Biochemist: The target is a bacterial ankyrin repeat domain-containing protein: MDPALAHEFVGVAHGDLDATRALYDKHPRLIHSTWDWGAGDWETALGGAAHMGRRDIAAFLLEKGARLDIFCAAMLGMRSVVEGVLGEFPDAINWHGPHGISLIRHAQAGGAGNDALVTYLESSAEARPATTTWAATAGF

The starting minibinder is: MSEEEIEAIRKMVKEFVELAKEADERARVYYDLFPEHIEAILEAESDEELEEAIEEAKREQGAGMLNLMKWFLEYGRRKRQ

In silico complex, binder last:
């Protein structure tokens, strides 16, 4: 896979649905690609769509086989998925997605329909405050 | 980092803020994720303050905060042609 294509695909997935579709149509295997923005700040196309609150781009990518993670699930308001992960891994409340963006910020990115989920996540974070920065927790 | 490197980063951040103000919705949404880091970089009054603001952003948000910002600038320029 050409790294320049992975870079471009992850980049356009942050807000350009037409470009995302066009690159996927030409190179369907990009759906699993990831890009290192530097120093291990890895991001998939789905990850970019998630923190930018682009439900339309996330839906497209998921339809084409992108792998859902807890950050995109939070943006999409998939409360049962988010609660399921936190039930098995309570420290996940302190996980961060790409660029150090918190789980709560992903939920907020999904818009007003996520207000109850955001409240739930805020309560969970208060019960388990982080003891380290994003960089210290990213090594899973 | 050299004085040239940290000032180039501030210049890039300033250009990104102008892009966000001109109603590029992607830039505006991205700005709103990190407003305190952006403001600290723009408002630094010495090279030492600027370097510390940049290092704090990298420490808290990883290298991607600034590198994706650069990508948005470059992509925005391509789209306006």
């Amino acid at each position: 896979m050409d790294p320049a294509l992975a870079h471009e695909f992850v980049g356009v997935a942050h807000g350009d649905l037409d470009a995302t579709r066009a690159l996927y149509d030409k190179h369907p295997r990009l759906i699993h690609s990831t890009w290192d923005w530097g120093a291990g700040d890895w991001e998939t196309a789905l990850g970019g769509a998630a923190h930018m609150g682009r439900r339309d781009i996330a839906a497209f990518l998921l339809e084409k086989g992108a792998r859902l993670d807890i950050f995109c699930a939070a943006m999409l308001g998939m409360r049962s998925v988010v609660e399921g992960v936190l039930g098995e891994f309570p420290d996940a409340i302190n996980w961060h997605g790409p660029h150090g963006i918190s789980l709560i910020r992903h939920a907020q990115a999904g818009g007003a329909g996520n207000d109850a989920l955001v409240t739930y996540l805020e309560s969970s974070a208060e019960a388990r405050p982080a003891t380290t920065t994003w960089a210290a927790t990213a090594g899973f | 980092m050299s004085e040239e490197e940290i000032e180039a980063i501030r210049k890039m951040v300033k250009e990104f803020v102008e892009l966000a103000k001109e109603a590029d919705e992607r830039a505006r949404v991205y700005y709103d994720l990190f407003p305190e880091h952006i403001e600290a970089i723009l408002e630094a009054e010495s090279d030492e303050e600027l370097e510390e603001a940049i290092e704090e952003a990298k420490r808290e948000q990883g290298a991607g905060m600034l590198n994706l910002m650069k990508w948005f600038l470059e992509y925005g320029r391509r789209k306006r042609q």

Structural biologist: The structures and binding effects are all model predictions, so experiments might show something different.

Biochemist: Are the binder mutations His37→Gln, Gln61→His and Leu68→Val likely to harm binding?

Structural biologist: No, they are likely beneficial, and this variant becomes the template. His61 packs against target His99 and hydrogen-bonds to its backbone, where glutamine only grazed it. That may outweigh Val68 keeping target Trp37 but losing His14 and His99. Binder position 37 makes no lasting contact.

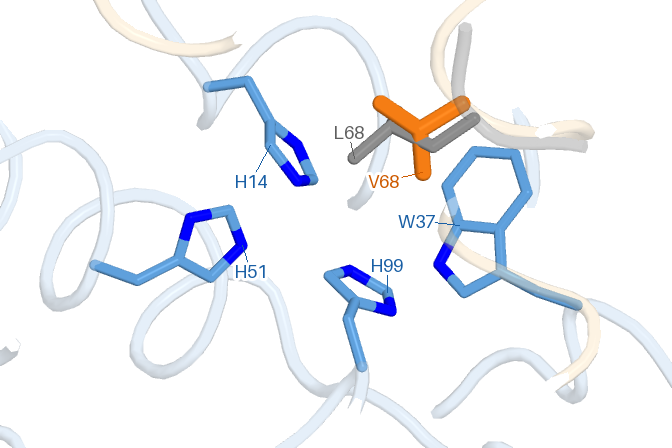
Leu68→Val, with the old side chain gray, the new orange, and target His14, Trp37, His51 and His99 blue. Here and below, any dashes link polar atoms that lie close in one sampled model; a bond that most other predictions lack is treated as absent in the text.

Biochemist: How would you describe the impact of Tyr30→Phe, Asp32→Glu and Glu51→Ala?

Structural biologist: Positive, most likely, so all three join the template. Without its hydroxyl, ring 30 keeps target His51 and Met52 and adds His99, perhaps fitting this partly nonpolar patch better. Glu32 retains a backbone hydrogen bond to target Arg105, while binder position 51 lies off the interface.

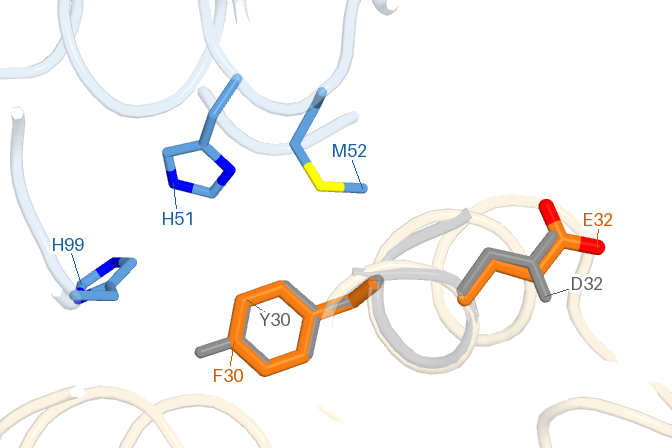
Tyr30→Phe and Asp32→Glu with target His51, Met52 and His99.

Biochemist: Is the Phe72→Glu, Lys79→Arg variant going to bind worse?

Structural biologist: Yes, it is predicted to. Arg79 forms a salt bridge with target Asp16, but binder Tyr75 stops packing there. Glu72 puts a charge where phenylalanine brushed target His14 and Met52, possibly at a cost in shedding water.

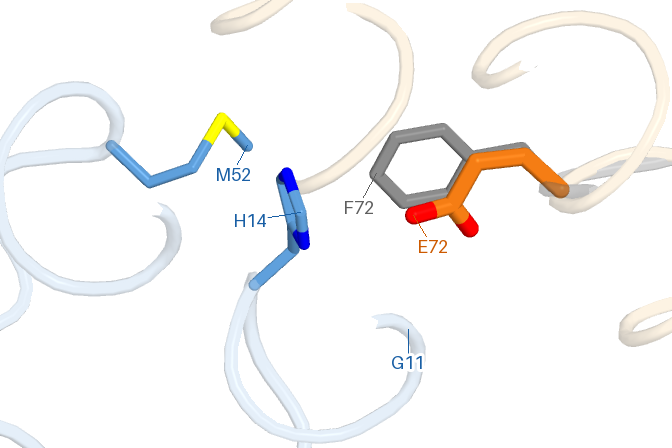
Phe72→Glu with target Gly11, His14 and Met52.

Biochemist: Summarise the binding consequence of Lys14→Glu with Arg26→Met.

Structural biologist: Predicted binding is essentially unaltered, and the template stays. Met26, in helix 2, adds target His14 to arginine's Gly15 contact, and binder Phe72 settles against target His14 and Met52, without evident benefit. Binder position 14 is outside the interface.

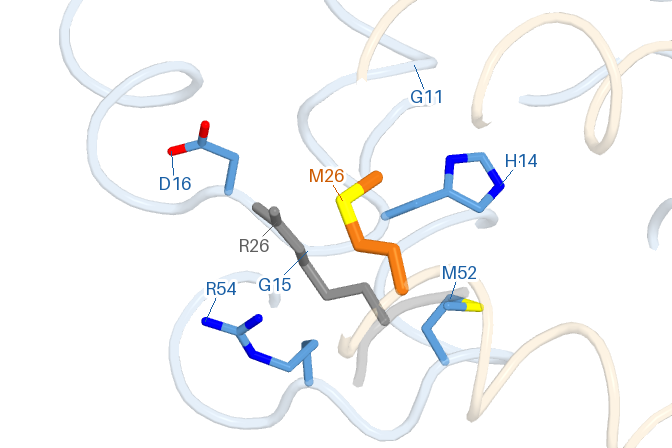
Arg26→Met with target His14, Gly15 and Met52.

Biochemist: How would binding shift with Phe30→Val, Phe72→Tyr and Tyr75→Phe?

Structural biologist: It would likely weaken greatly, and no reliable bound arrangement emerges. Valine removes the ring lying against target His51, Met52 and His99, and Phe75 lacks the hydroxyl for hydrogen bonding to target Asp16. Either loss, or the added hydroxyl at 72, could be responsible.

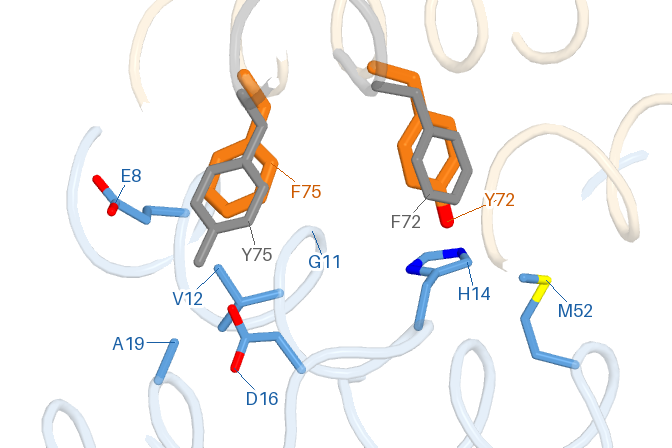
Tyr75→Phe and Phe72→Tyr with target Val12, His14, Asp16 and Met52.

Biochemist: Does the Ala23→Gly, Arg26→Met variant bind less or more avidly than the template?

Structural biologist: More avidly, by prediction, making it the new template. Met26 again reaches target His14, and binder Phe72 again packs against His14 and Met52. Those gains brought no benefit alongside Lys14→Glu, so Gly23 may help by letting its loop adjust, though it has no stable target contact.

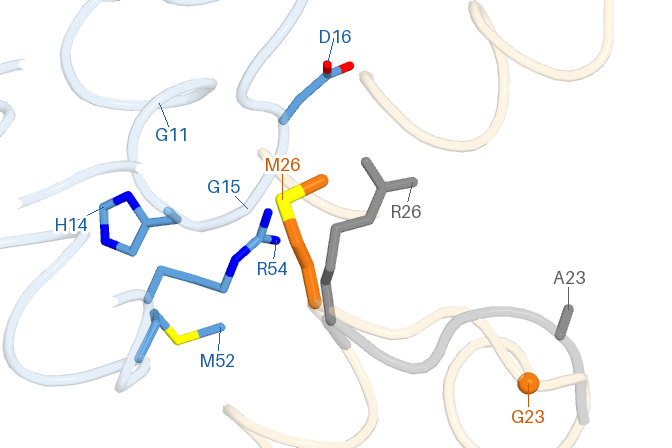
Arg26→Met and Ala23→Gly with target His14, Gly15 and Met52.

Biochemist: Are Gly64→Lys and Trp71→Leu likely to be harmful?

Structural biologist: Yes, likely very harmful, and the binder cannot be placed with confidence. In the template's helix 5, Gly64 hydrogen-bonds through its backbone to target Asp41, while Trp71 spans target His7, Glu8, Gly11, Val12 and Trp37. Lysine may crowd that close approach, and leucine offers much less surface.

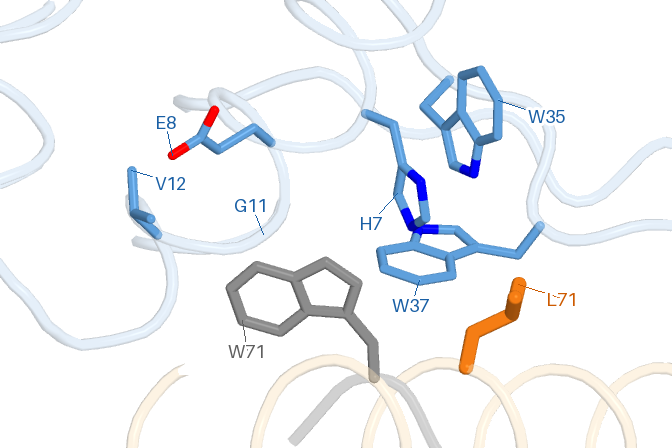
Trp71→Leu with target His7, Glu8, Gly11, Val12 and Trp37.

Biochemist: What impact do Phe30→Tyr, Phe34→Gln and Trp71→Ile have?

Structural biologist: Strongly negative, most likely, again without a dependable complex. Tyr30 was compatible with the starting interface, so suspicion falls more on losing the broad tryptophan ring, or the nonpolar contact between the binder's loop residue Phe34 and target Ile101.

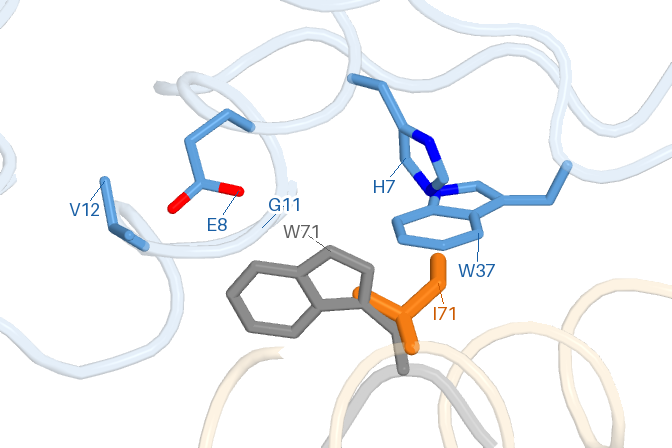
Trp71→Ile, overlaid on the template's pose, with target His7, Val12 and Trp37.

Biochemist: Will the Ala63→His, Gly64→Leu variant bind worse?

Structural biologist: Yes, far worse in the model. His63 trades target Gly38 for Ala39, and Leu64 presses against target Trp37, Asp41 and His99 without glycine's hydrogen bond. Binder Phe30 and His61 both lose their packing against His99, suggesting the added bulk disturbs the fit.

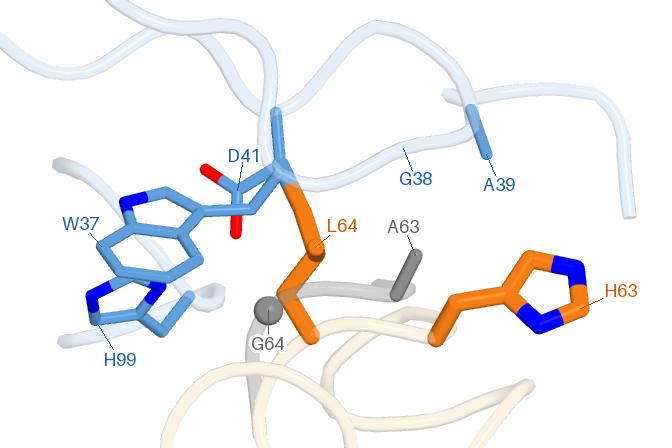
Gly64→Leu and Ala63→His with target Trp37, Ala39, Asp41 and His99.

Biochemist: Summarise the consequence of Ala63→Tyr, Trp71→Tyr and Phe72→Ser.

Structural biologist: Greatly reduced predicted binding. Tyr71 loses target Glu8 and Val12, Ser72 lets go of His14 and Met52, and packing around target His99 rearranges. Tyr63 adds target Ala39 and Phe140, but this apparently cannot offset the thinner coverage further along helix 5.

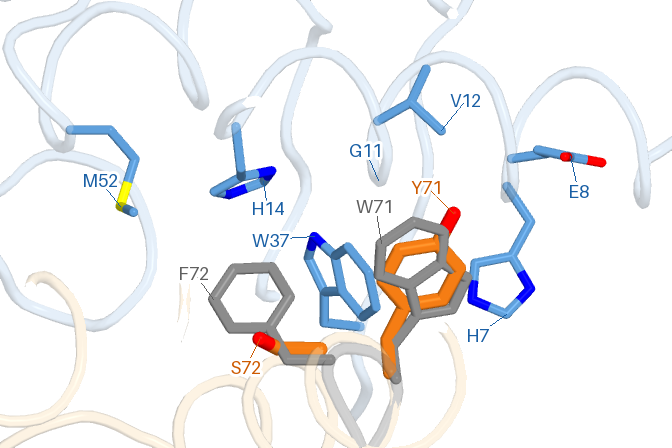
Trp71→Tyr and Phe72→Ser with target Glu8, Val12, His14 and Met52.

Biochemist: How would binding shift if the binder took on Met26→Arg, Val29→Met and Val68→Phe?

Structural biologist: It would likely weaken. Arg26 gains a salt bridge to target Asp16 while binder Lys79 loses its own, suggesting competition. Met29 keeps target Met52, and Phe68 reaches target His14, but binder Phe72 loses both, so the new contacts seem to displace existing ones.

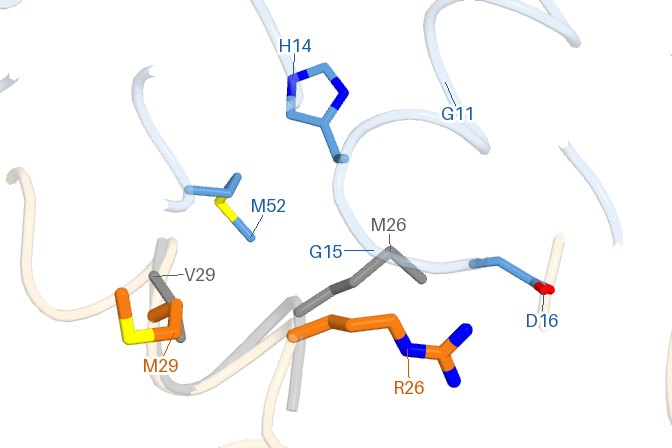
Met26→Arg and Val29→Met with target His14, Gly15, Asp16 and Met52.

Biochemist: Does the Lys14→Glu, Asp24→Asn variant bind less or more avidly?

Structural biologist: About equally, as modelled. Neither binder position, in helix 1 and the following loop, engages the target before or after, which probably explains why their charges matter little.

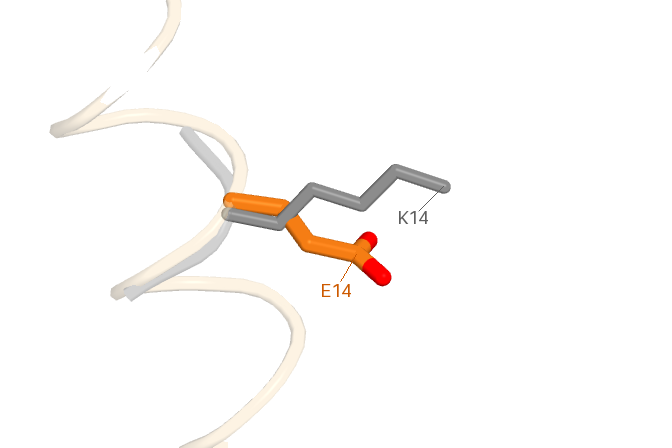
Lys14→Glu, with no target residue near enough to draw.

Biochemist: Are Val29→Ala, Gly64→His and Lys79→Leu likely to hurt binding?

Structural biologist: Yes, likely severely. Ala29 still touches target Met52, but Leu79 cannot form the salt bridge to Asp16. His64 exchanges the backbone hydrogen bond for packing against target Trp37, Asp41, His99 and Trp134, while binder His61 and Ala63 lose packing contacts. Crowding at 64 again looks plausible.

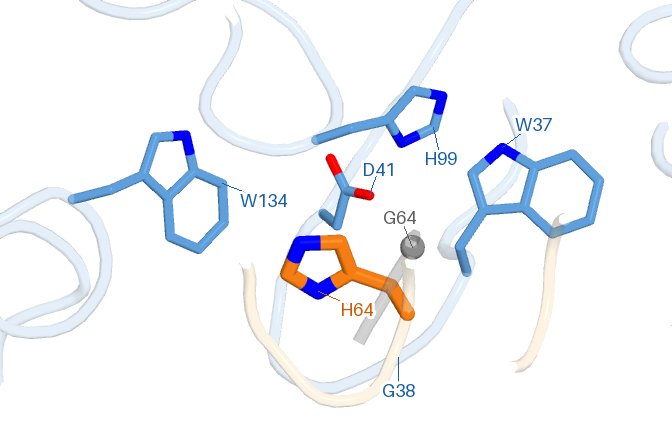
Gly64→His with target Trp37, Asp41, His99 and Trp134.

Biochemist: How would you describe the impact of Val68→Ser, Tyr75→Asn and Arg78→Tyr?

Structural biologist: Very negative, most likely. Ser68 still meets target Trp37, but Asn75 loses target Val12 and Asp16, and Tyr78 gives up the salt bridge to target Glu8. The end of helix 5 probably depends on those longer or charged side chains for anchoring.

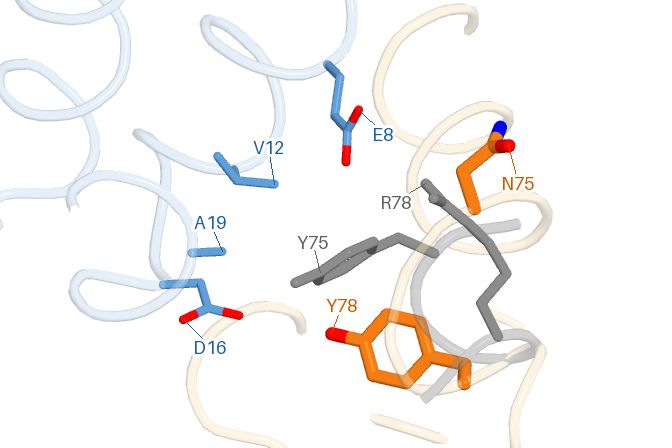
Tyr75→Asn and Arg78→Tyr with target Glu8, Val12 and Asp16.

Biochemist: Is the Glu60→Asp, Phe72→Val variant going to bind worse?

Structural biologist: No, predicted binding is about equal. Position 60 only skims the target either way. Val72 loses target His14 and Met52, while binder Met26 picks up target Asp16 and Val68 picks up His99, perhaps compensating. The ring at 72 appears dispensable.

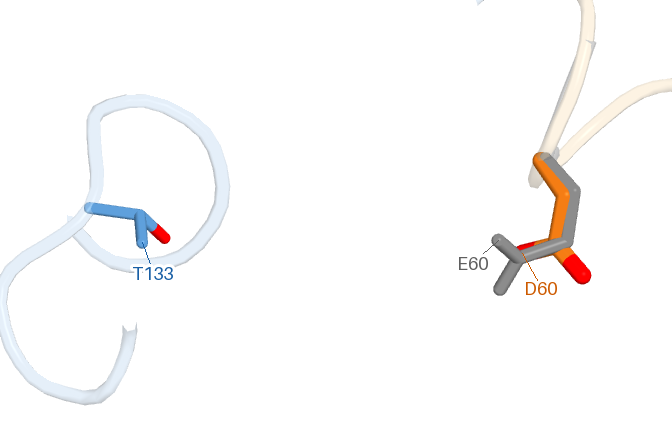
Glu60→Asp with target Thr133.

Biochemist: Summarise the consequence of Lys58→Leu with Lys70→Arg.

Structural biologist: Expected binding is essentially unaltered. Although helices 4 and 5 both meet the target, these positions on them make no persistent contact with either side chain.

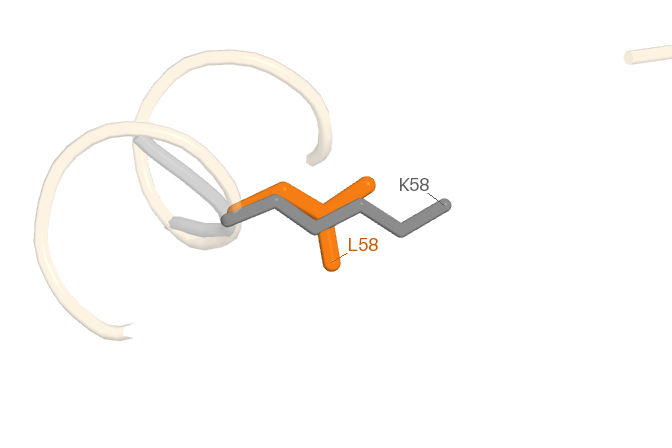
Lys58→Leu, with no target residue within drawing range.

Biochemist: How would binding shift with His61→Asp, Ala63→Arg and Asn67→Tyr?

Structural biologist: It would probably weaken. His61 and Asn67 hydrogen-bond to the target backbone at His99 and Trp37, and both bonds disappear, though Tyr67 packs against Trp37. New bonds from Asp61 to target Gly100 and from Arg63 to target Ala39 seem to be poorer substitutes.

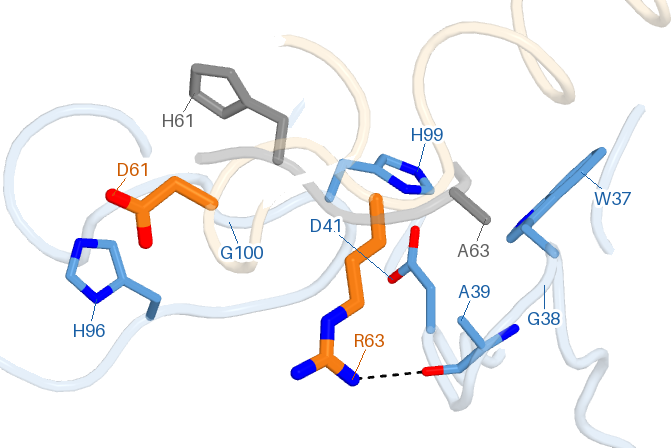
His61→Asp and Ala63→Arg with target Ala39, His99 and Gly100.

Biochemist: Does the Leu33→Val, Glu60→Ile variant bind less or more avidly?

Structural biologist: About equally, by prediction. Val33 packs against target Ile101, which leucine only brushed, but binder Phe34 loses that contact, apparently an even trade. Position 60 remains peripheral.

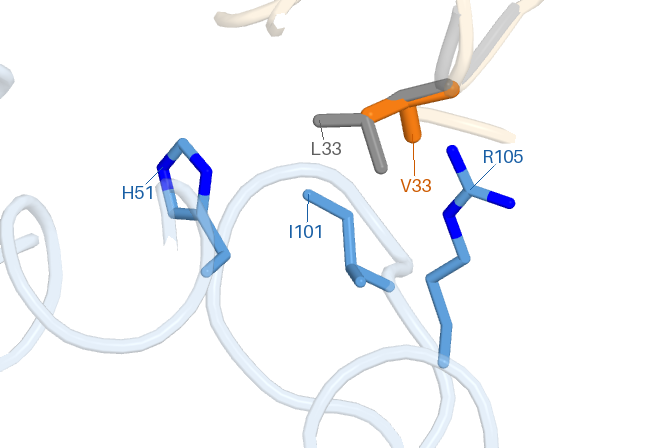
Leu33→Val with target His51, Ile101 and Arg105.

Biochemist: Which design comes out best overall?

Structural biologist: The template carrying Ala23→Gly, Arg26→Met, Tyr30→Phe, Asp32→Glu, His37→Gln, Glu51→Ala, Gln61→His and Leu68→Val. It has a confidently modelled interface and is predicted to bind far better than the starting design: MSEEEIEAIRKMVKEFVELAKEGDEMARVFYELFPEQIEAILEAESDEELAEAIEEAKREHGAGMLNVMKWFLEYGRRKRQ

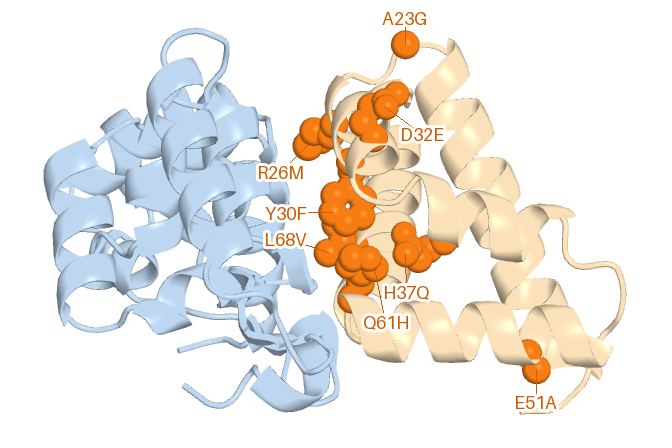
The final complex, with the target pale blue, the binder pale orange and mutated side chains as orange spheres.

Biochemist: What does this target want from a binder?

Structural biologist: The predictions favor a closely seated helix 5: Gly64 against target Asp41, Asn67 and a compact Val68 at Trp37, a broad Trp71 over Gly11 and Val12, and Tyr75 hydrogen-bonding to Asp16. Positive side chains at binder positions 78 and 79 pair with target Glu8 and Asp16.

Elsewhere, they favor nonpolar Met26, together with Gly23, to cover target His14 and Gly15, Phe30 against His51, Met52 and His99, and His61 bonding to the His99 backbone. Nonpolar contact with target Ile101 can come from binder position 33 or 34.

Because the mutations come in groups, these individual roles are inferences. Binder positions 14, 24, 58, 60 and 70 look tolerant, and 72 accepts valine, though perhaps not a negative charge. The predictions argue most strongly against bulk at 64, a smaller side chain at 71, and giving up Tyr75's hydrogen bond.